Mutating a minibinder against a post-transcriptional regulator

The target was a post-transcriptional regulator from Erysipelotrichales, or possibly one domain of it. Its binding site was mostly helical, with aromatic and aliphatic side chains lying among charged ones.

Target sequence: MYSINRLPKDIHFLIHSKAFEFGNEGIQKIDAQDIKDYLYNVTWKNKSELEYCDIIDDIMSLSFSVVFDYLKTKVIIEAKNKNISDFNDLIFK

Starting binder, 67 residues: PSPSELEAARLLRLIRRINSQVEEVERLGASGAISSEEAERRLADLYNQANPAFRQEWGVLRRVRAQ

Predicted structure:
Amino acid sequence: MYSINRLPKDIHFLIHSKAFEFGNEGIQKIDAQDIKDYLYNVTWKNKSELEYCDIIDDIMSLSFSVVFDYLKTKVIIEAKNKNISDFNDLIFK
Amino acid sequence: PSPSELEAARLLRLIRRINSQVEEVERLGASGAISSEEAERRLADLYNQANPAFRQEWGVLRRVRAQ
Repeated sequence: MYSINRLPKDIHFLIHSKAFEFGNEGIQKIDAQDIKDYLYNVTWKNKSELEYCDIIDDIMSLSFSVVFDYLKTKVIIEAKNKNISDFNDLIFK
Repeated sequence: PSPSELEAARLLRLIRRINSQVEEVERLGASGAISSEEAERRLADLYNQANPAFRQEWGVLRRVRAQ
């Protein structure tokens, strides 16, 4: 079972478990959807199939700081694209 | 099966076992057999126990893959 587009239920649960672990480690909440966004848009961006060992490794090796930095970058890009928020001034200044 | 595949299967079985326990707590909460507060407490306990176990088994998998 190698397709990242058809991950089994147990792998989705592992992602939720990772999100819970991150919630214990940081002030900023990182939920399972945030982790999925990182995995599909960064880790698995140009991939369609992986061995289960690699899928498990990719999820388990995630660090809070790496995912948090991704989310910060995503917020900055969204603010730039929307051009609707003072958030940009807070982040860059 | 390779040692890496065998160890990954071990970890997957542990993940599946814990997920089944989580689903049971969620079912009890949804049915009203336990309060939502009690369900949340039990879920937190399950995750707090499971995460170290997942990390331990993952450590074994990483060691096997590095060989």

Nothing was measured in the laboratory; all structures and effects on binding were predicted by a model. The binder faced the site with two helices. Each candidate was made from, and compared with, the best design so far, called the reference. Mutations are always in the binder, and target residues are labelled as such.

The first candidate, E5→Q in helix 1, had a predicted interface about as good as the starting one. Neither side chain touched the target steadily, so removing the charge probably changed little. The start remained the reference.

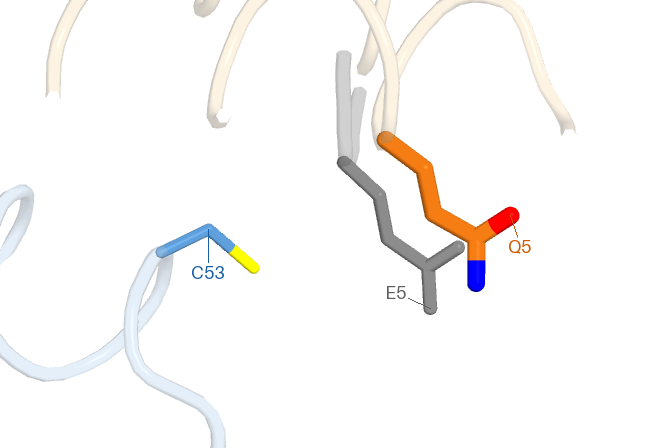
E5→Q with target C53, showing the old side chain in gray, the new one in orange and the target residue in blue. Throughout, dashed lines are the polar contacts of just the one model drawn; the discussion ignores those that don't recur across predictions.

For N19→T in helix 1, the predicted outcome was a loss. Asparagine had rested on target F13, whereas threonine only grazed target D10 and F13, suggesting that it lacked the necessary reach.

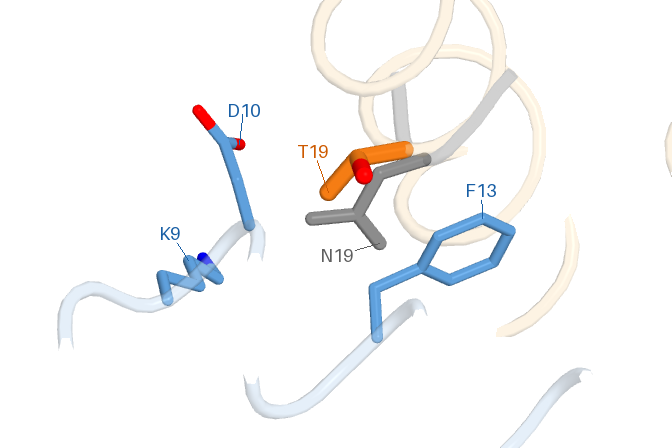
N19→T with target K9, D10 and F13.

Together, A44→S and R62→W in helix 2 kept predicted affinity near baseline. Serine loosened alanine's contact with target F20, and tryptophan, despite its bulk, merely brushed target D57, as arginine had.

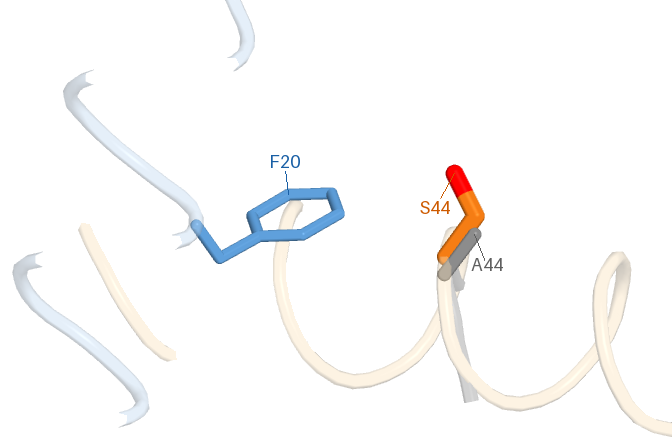
A44→S with target F20.

With E5→L and R55→L, the binder was predicted to bind less tightly. Position 5 still made no steady contact. In helix 2, R55 had formed a salt bridge with target E21 while sitting near the like-charged target K18; leucine touched target M60 instead. Losing the bridge may have outweighed the relief from repulsion, though the mutations were not tested separately.

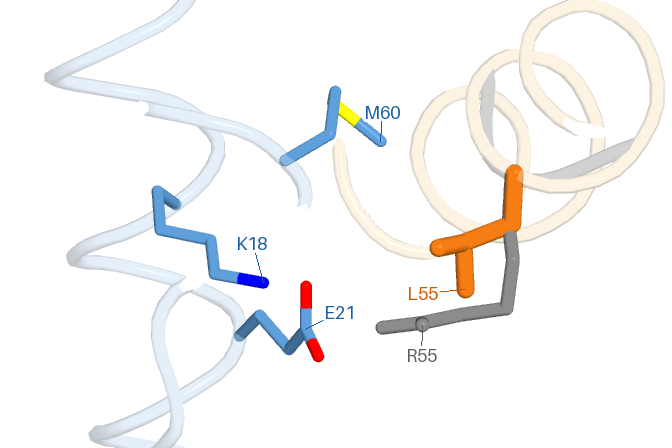
R55→L with target K18, E21 and M60.

N19→F neither helped nor hurt modelled binding. The ring kept the contact with target F13 and added target K9, but binder E23 lost its salt bridge to that lysine. The changes may have cancelled.

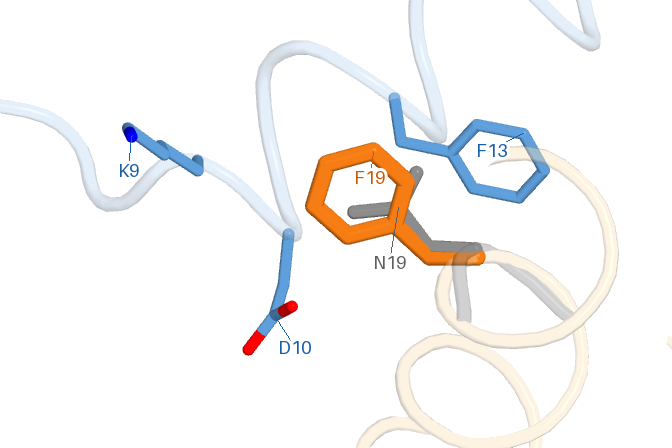
N19→F with target K9, D10 and F13.

The predicted interface for F54→L in helix 2 was worse than the reference's. Phenylalanine had lain against target F13, L14 and S17, while leucine scarcely reached target S17 and M60. Binder V22 and N51 lost contacts too, so the broad ring probably helped seat both helices.

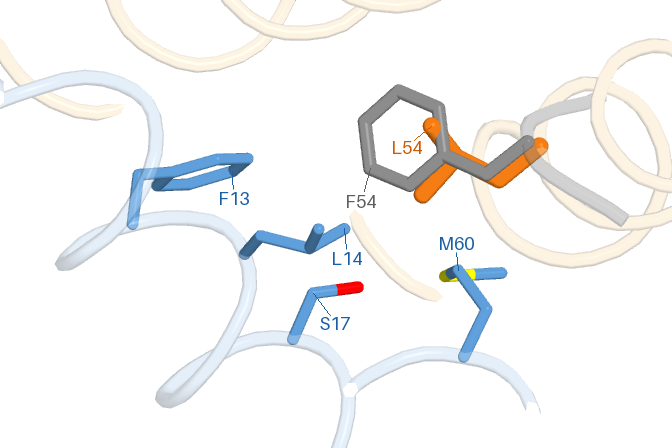
F54→L with target F13, L14, S17 and M60.

For L61→M in helix 2, the computed outcome was a wash. Leucine had skimmed target C53 and D57, and flexible methionine settled against target C53 and I56. Closer contact alone brought no clear advantage.

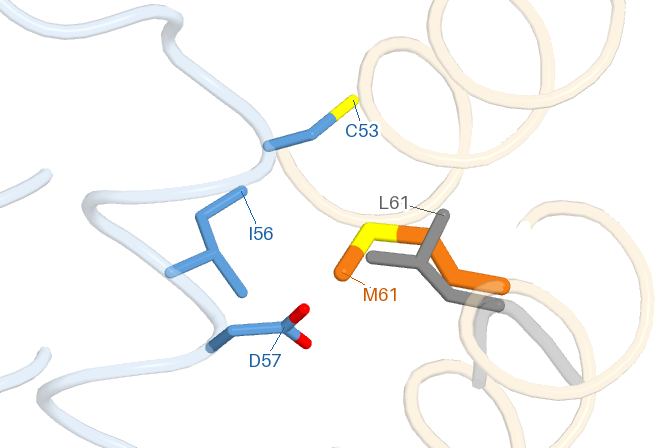
L61→M with target C53, I56 and D57.

E5→D with R55→P lowered predicted affinity sharply, and the binder could not be placed reliably. Proline cannot replace arginine's bridge to target E21, and it lacks the backbone hydrogen that a helix needs. Disruption of helix 2 was therefore plausible, although this pair did not isolate it.

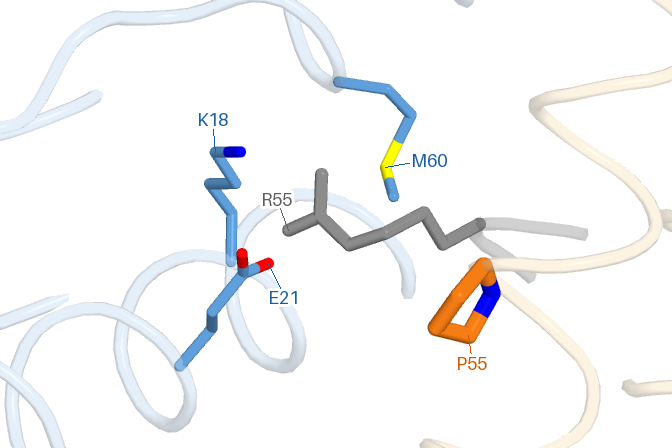
R55→P with target K18, E21 and M60.

With E5→L and I15→K, the binder was expected to bind far less tightly, and no trustworthy bound arrangement emerged. I15, in helix 1, had nestled against target D10 and L14. Burying a charge there could be costly, though a contribution from E5→L could not be excluded.

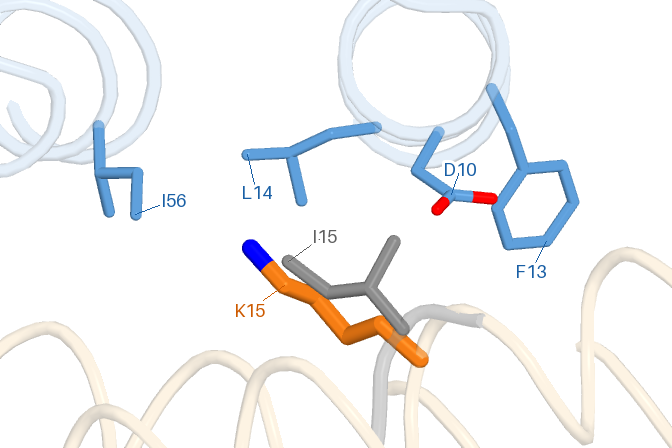
I15→K, laid onto the earlier design's pose, with target D10, F13, L14 and I56.

A44→Q made no appreciable difference to modelled binding. Though longer than alanine, polar glutamine touched target F20 only lightly.

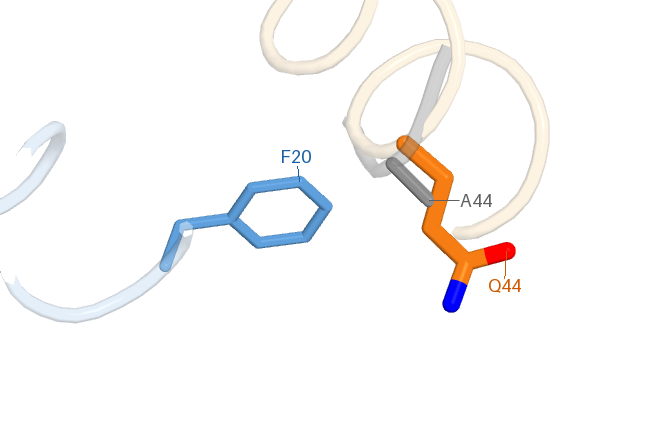
A44→Q with target F20.

The predicted interface for A44→S alone was about equal to the reference's. Contact with target F20 again faded without penalty, suggesting that position 44 contributed little. The starting design was still the reference.

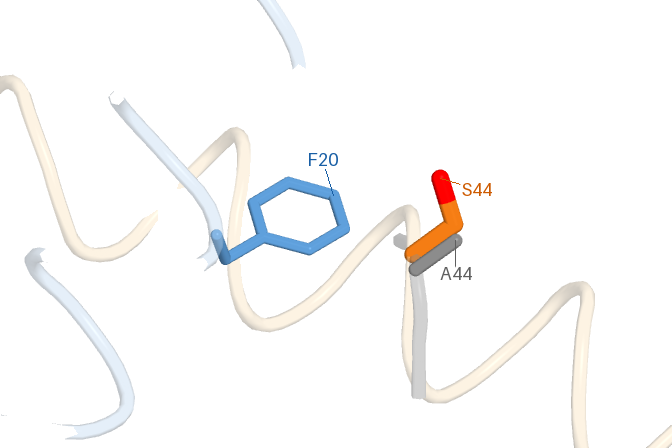
A44→S with target F20.

For R65→M, near the end of helix 2, the predicted outcome was a gain. Arginine had formed salt bridges with target D54 and D57 and a hydrogen bond to the backbone of target C53. Methionine gave these up and lay against target C53 and D57. Binder S4 and A8 also closed on that cysteine, although E5 came near the like-charged target E51. Exposed salt bridges compete with water, so snugger packing may have been worth more. This candidate became the reference.

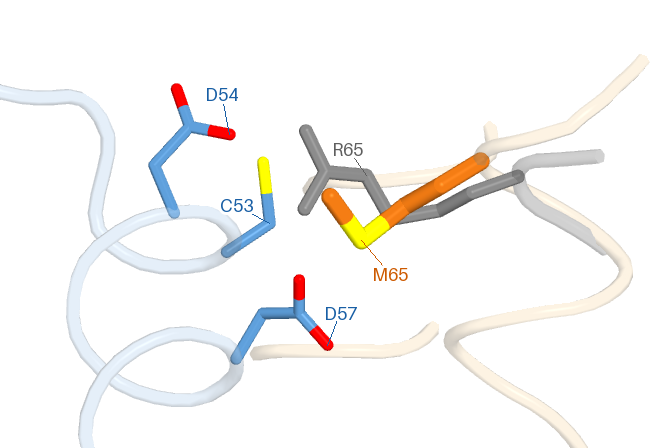
R65→M with target C53, D54 and D57.

Against that new baseline, Y47→F in helix 2 lowered predicted affinity. Both rings met target F13, S17 and F20, so the contacts did not explain why the hydroxyl mattered.

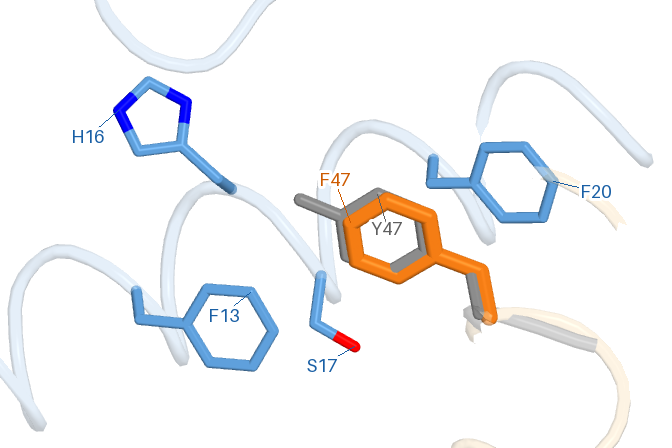
Y47→F with target F13, H16, S17 and F20.

With L61→H, the modelled binder held the target far less tightly. In this reference, leucine sat against target C53 and I56. Histidine exchanged that packing for a hydrogen bond to target D57, and binder S4 and A44 lost contacts. A polar ring apparently suited this nonpolar patch poorly.

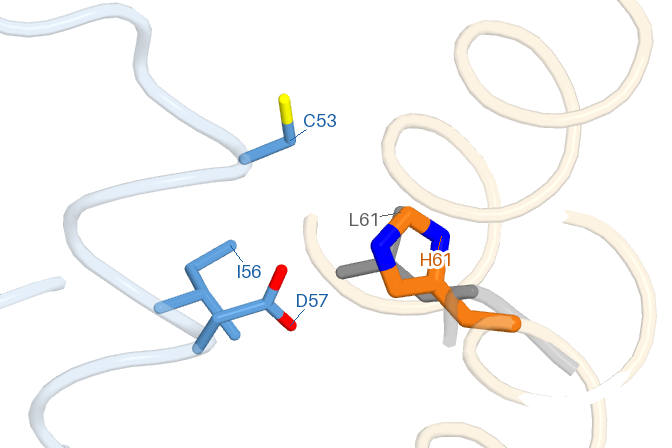
L61→H with target C53, I56 and D57.

L61→V hurt predicted binding badly. Valine lost hold of target C53 and I56, and binder S4 also left the cysteine. Being hydrophobic seemed insufficient without the length of leucine or methionine.

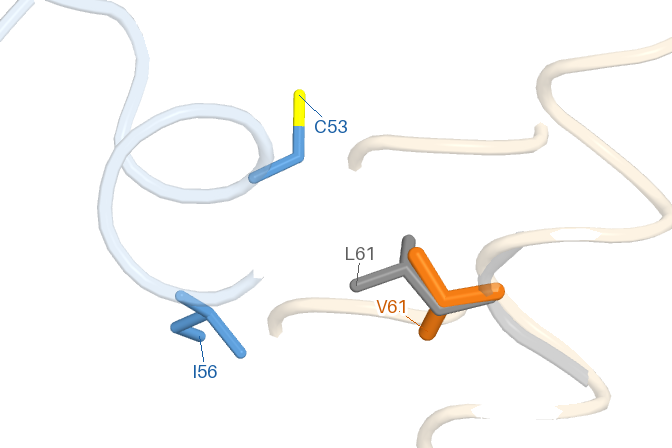
L61→V with target C53 and I56.

The predicted interface for N51→I in helix 2 was better than the reference's. A hydrogen bond to target S17 gave way to packing against target F20 and E21. Covering an aromatic ring with a nonpolar side chain probably repaid the lost bond. I51 joined M65 in the reference.

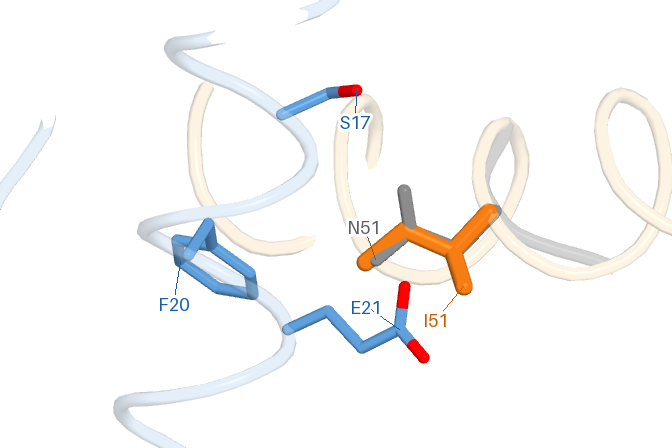
N51→I with target S17, F20 and E21.

For N19→R with R55→Y, the computed outcome was a gain. R19 kept the contact with target F13, reached target K9 and formed a salt bridge with target D10, although binder E23 lost its bridge. Y55 replaced arginine's mix of attraction and repulsion with hydrogen bonds to target K18 and E21, and leaned on target E21 and M60. A neutral hydroxyl can partner either charge, but either mutation or both could have produced the gain. Both were carried forward.

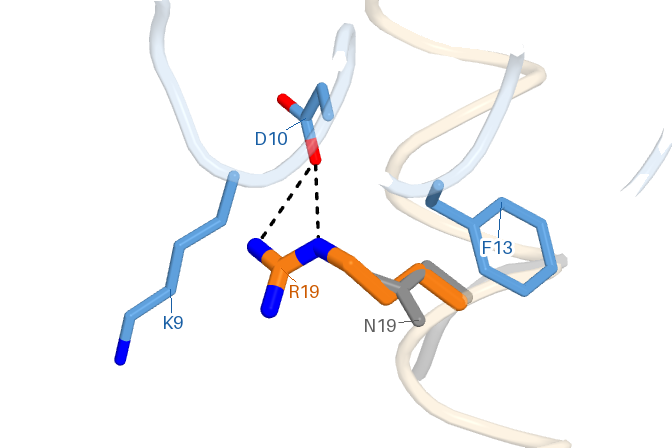
N19→R with target K9, D10 and F13.

From this baseline, W58→Q in helix 2 reduced predicted affinity. Tryptophan had hydrogen-bonded to target D57 and covered target M60 and S61. Glutamine still touched the methionine and hydrogen-bonded to the other two, but binder E5 lost its bonds to the backbone of target Y52 and C53. The extra polar contact apparently could not replace the large ring.

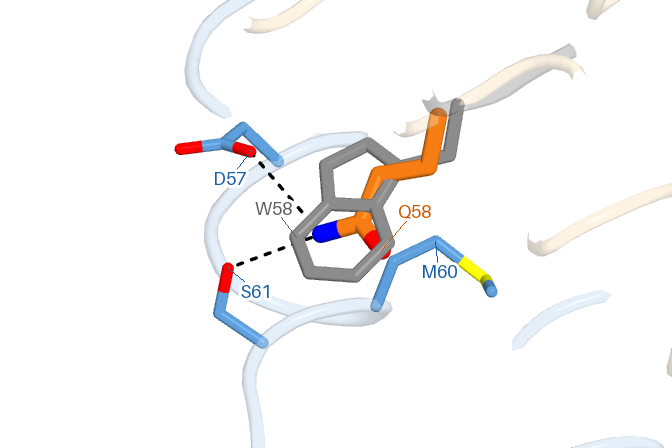
W58→Q with target D57, M60 and S61.

With A8→V in helix 1 and M65→Y, the binder was predicted to bind less tightly. Valine kept alanine's contacts with target Y52 and C53. Tyrosine stayed on target C53 and traded packing against target D57 for a hydrogen bond to target D54, while binder S4 lost the cysteine. Either larger side chain may have crowded this corner.

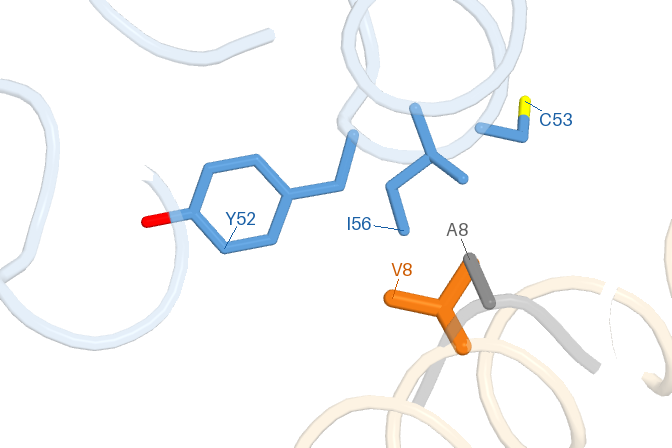
A8→V with target Y52, C53 and I56.

The best design overall carried N19→R, N51→I, R55→Y and R65→M. Its interface was modelled with confidence, and its predicted binding was far better than the start's.

Final sequence: PSPSELEAARLLRLIRRIRSQVEEVERLGASGAISSEEAERRLADLYNQAIPAFYQEWGVLRRVMAQ

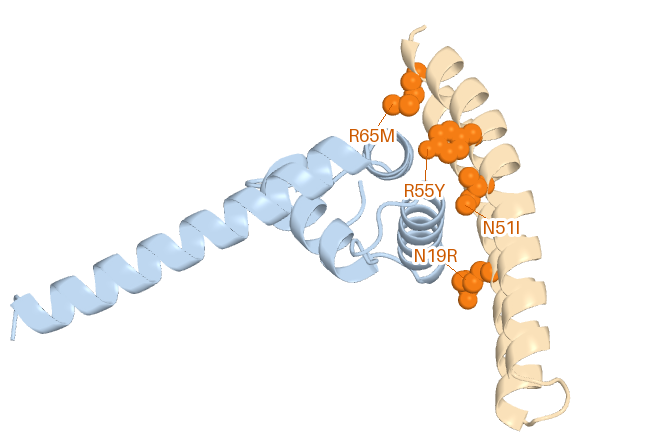
The final complex, with the target in pale blue, the binder in pale orange and the side chains changed from the start as orange spheres.

The predictions favored a binder with an aromatic spine along helix 2: tyrosine at 47 and phenylalanine at 54 over the target helix bearing F13, L14, S17 and F20, and tryptophan at 58 over target M60. Around it, they favored nonpolar side chains of suitable reach: isoleucine at 51 on target F20, leucine at 61 on target C53 and I56 (methionine was tolerated in the starting design), methionine at 65, and probably isoleucine at 15. Near the charged residues, they favored the pairing of arginine at 19, beside target D10, with tyrosine at 55, beside target K18 and E21. Position 44 tolerated both polar replacements tried.

The predictions argued against trimming the aromatic side chains, placing threonine at 19, or putting a short or polar residue at 61. On the weaker evidence of paired mutations, they also disfavored lysine at 15, proline or leucine at 55, and added bulk at 8 and 65 together.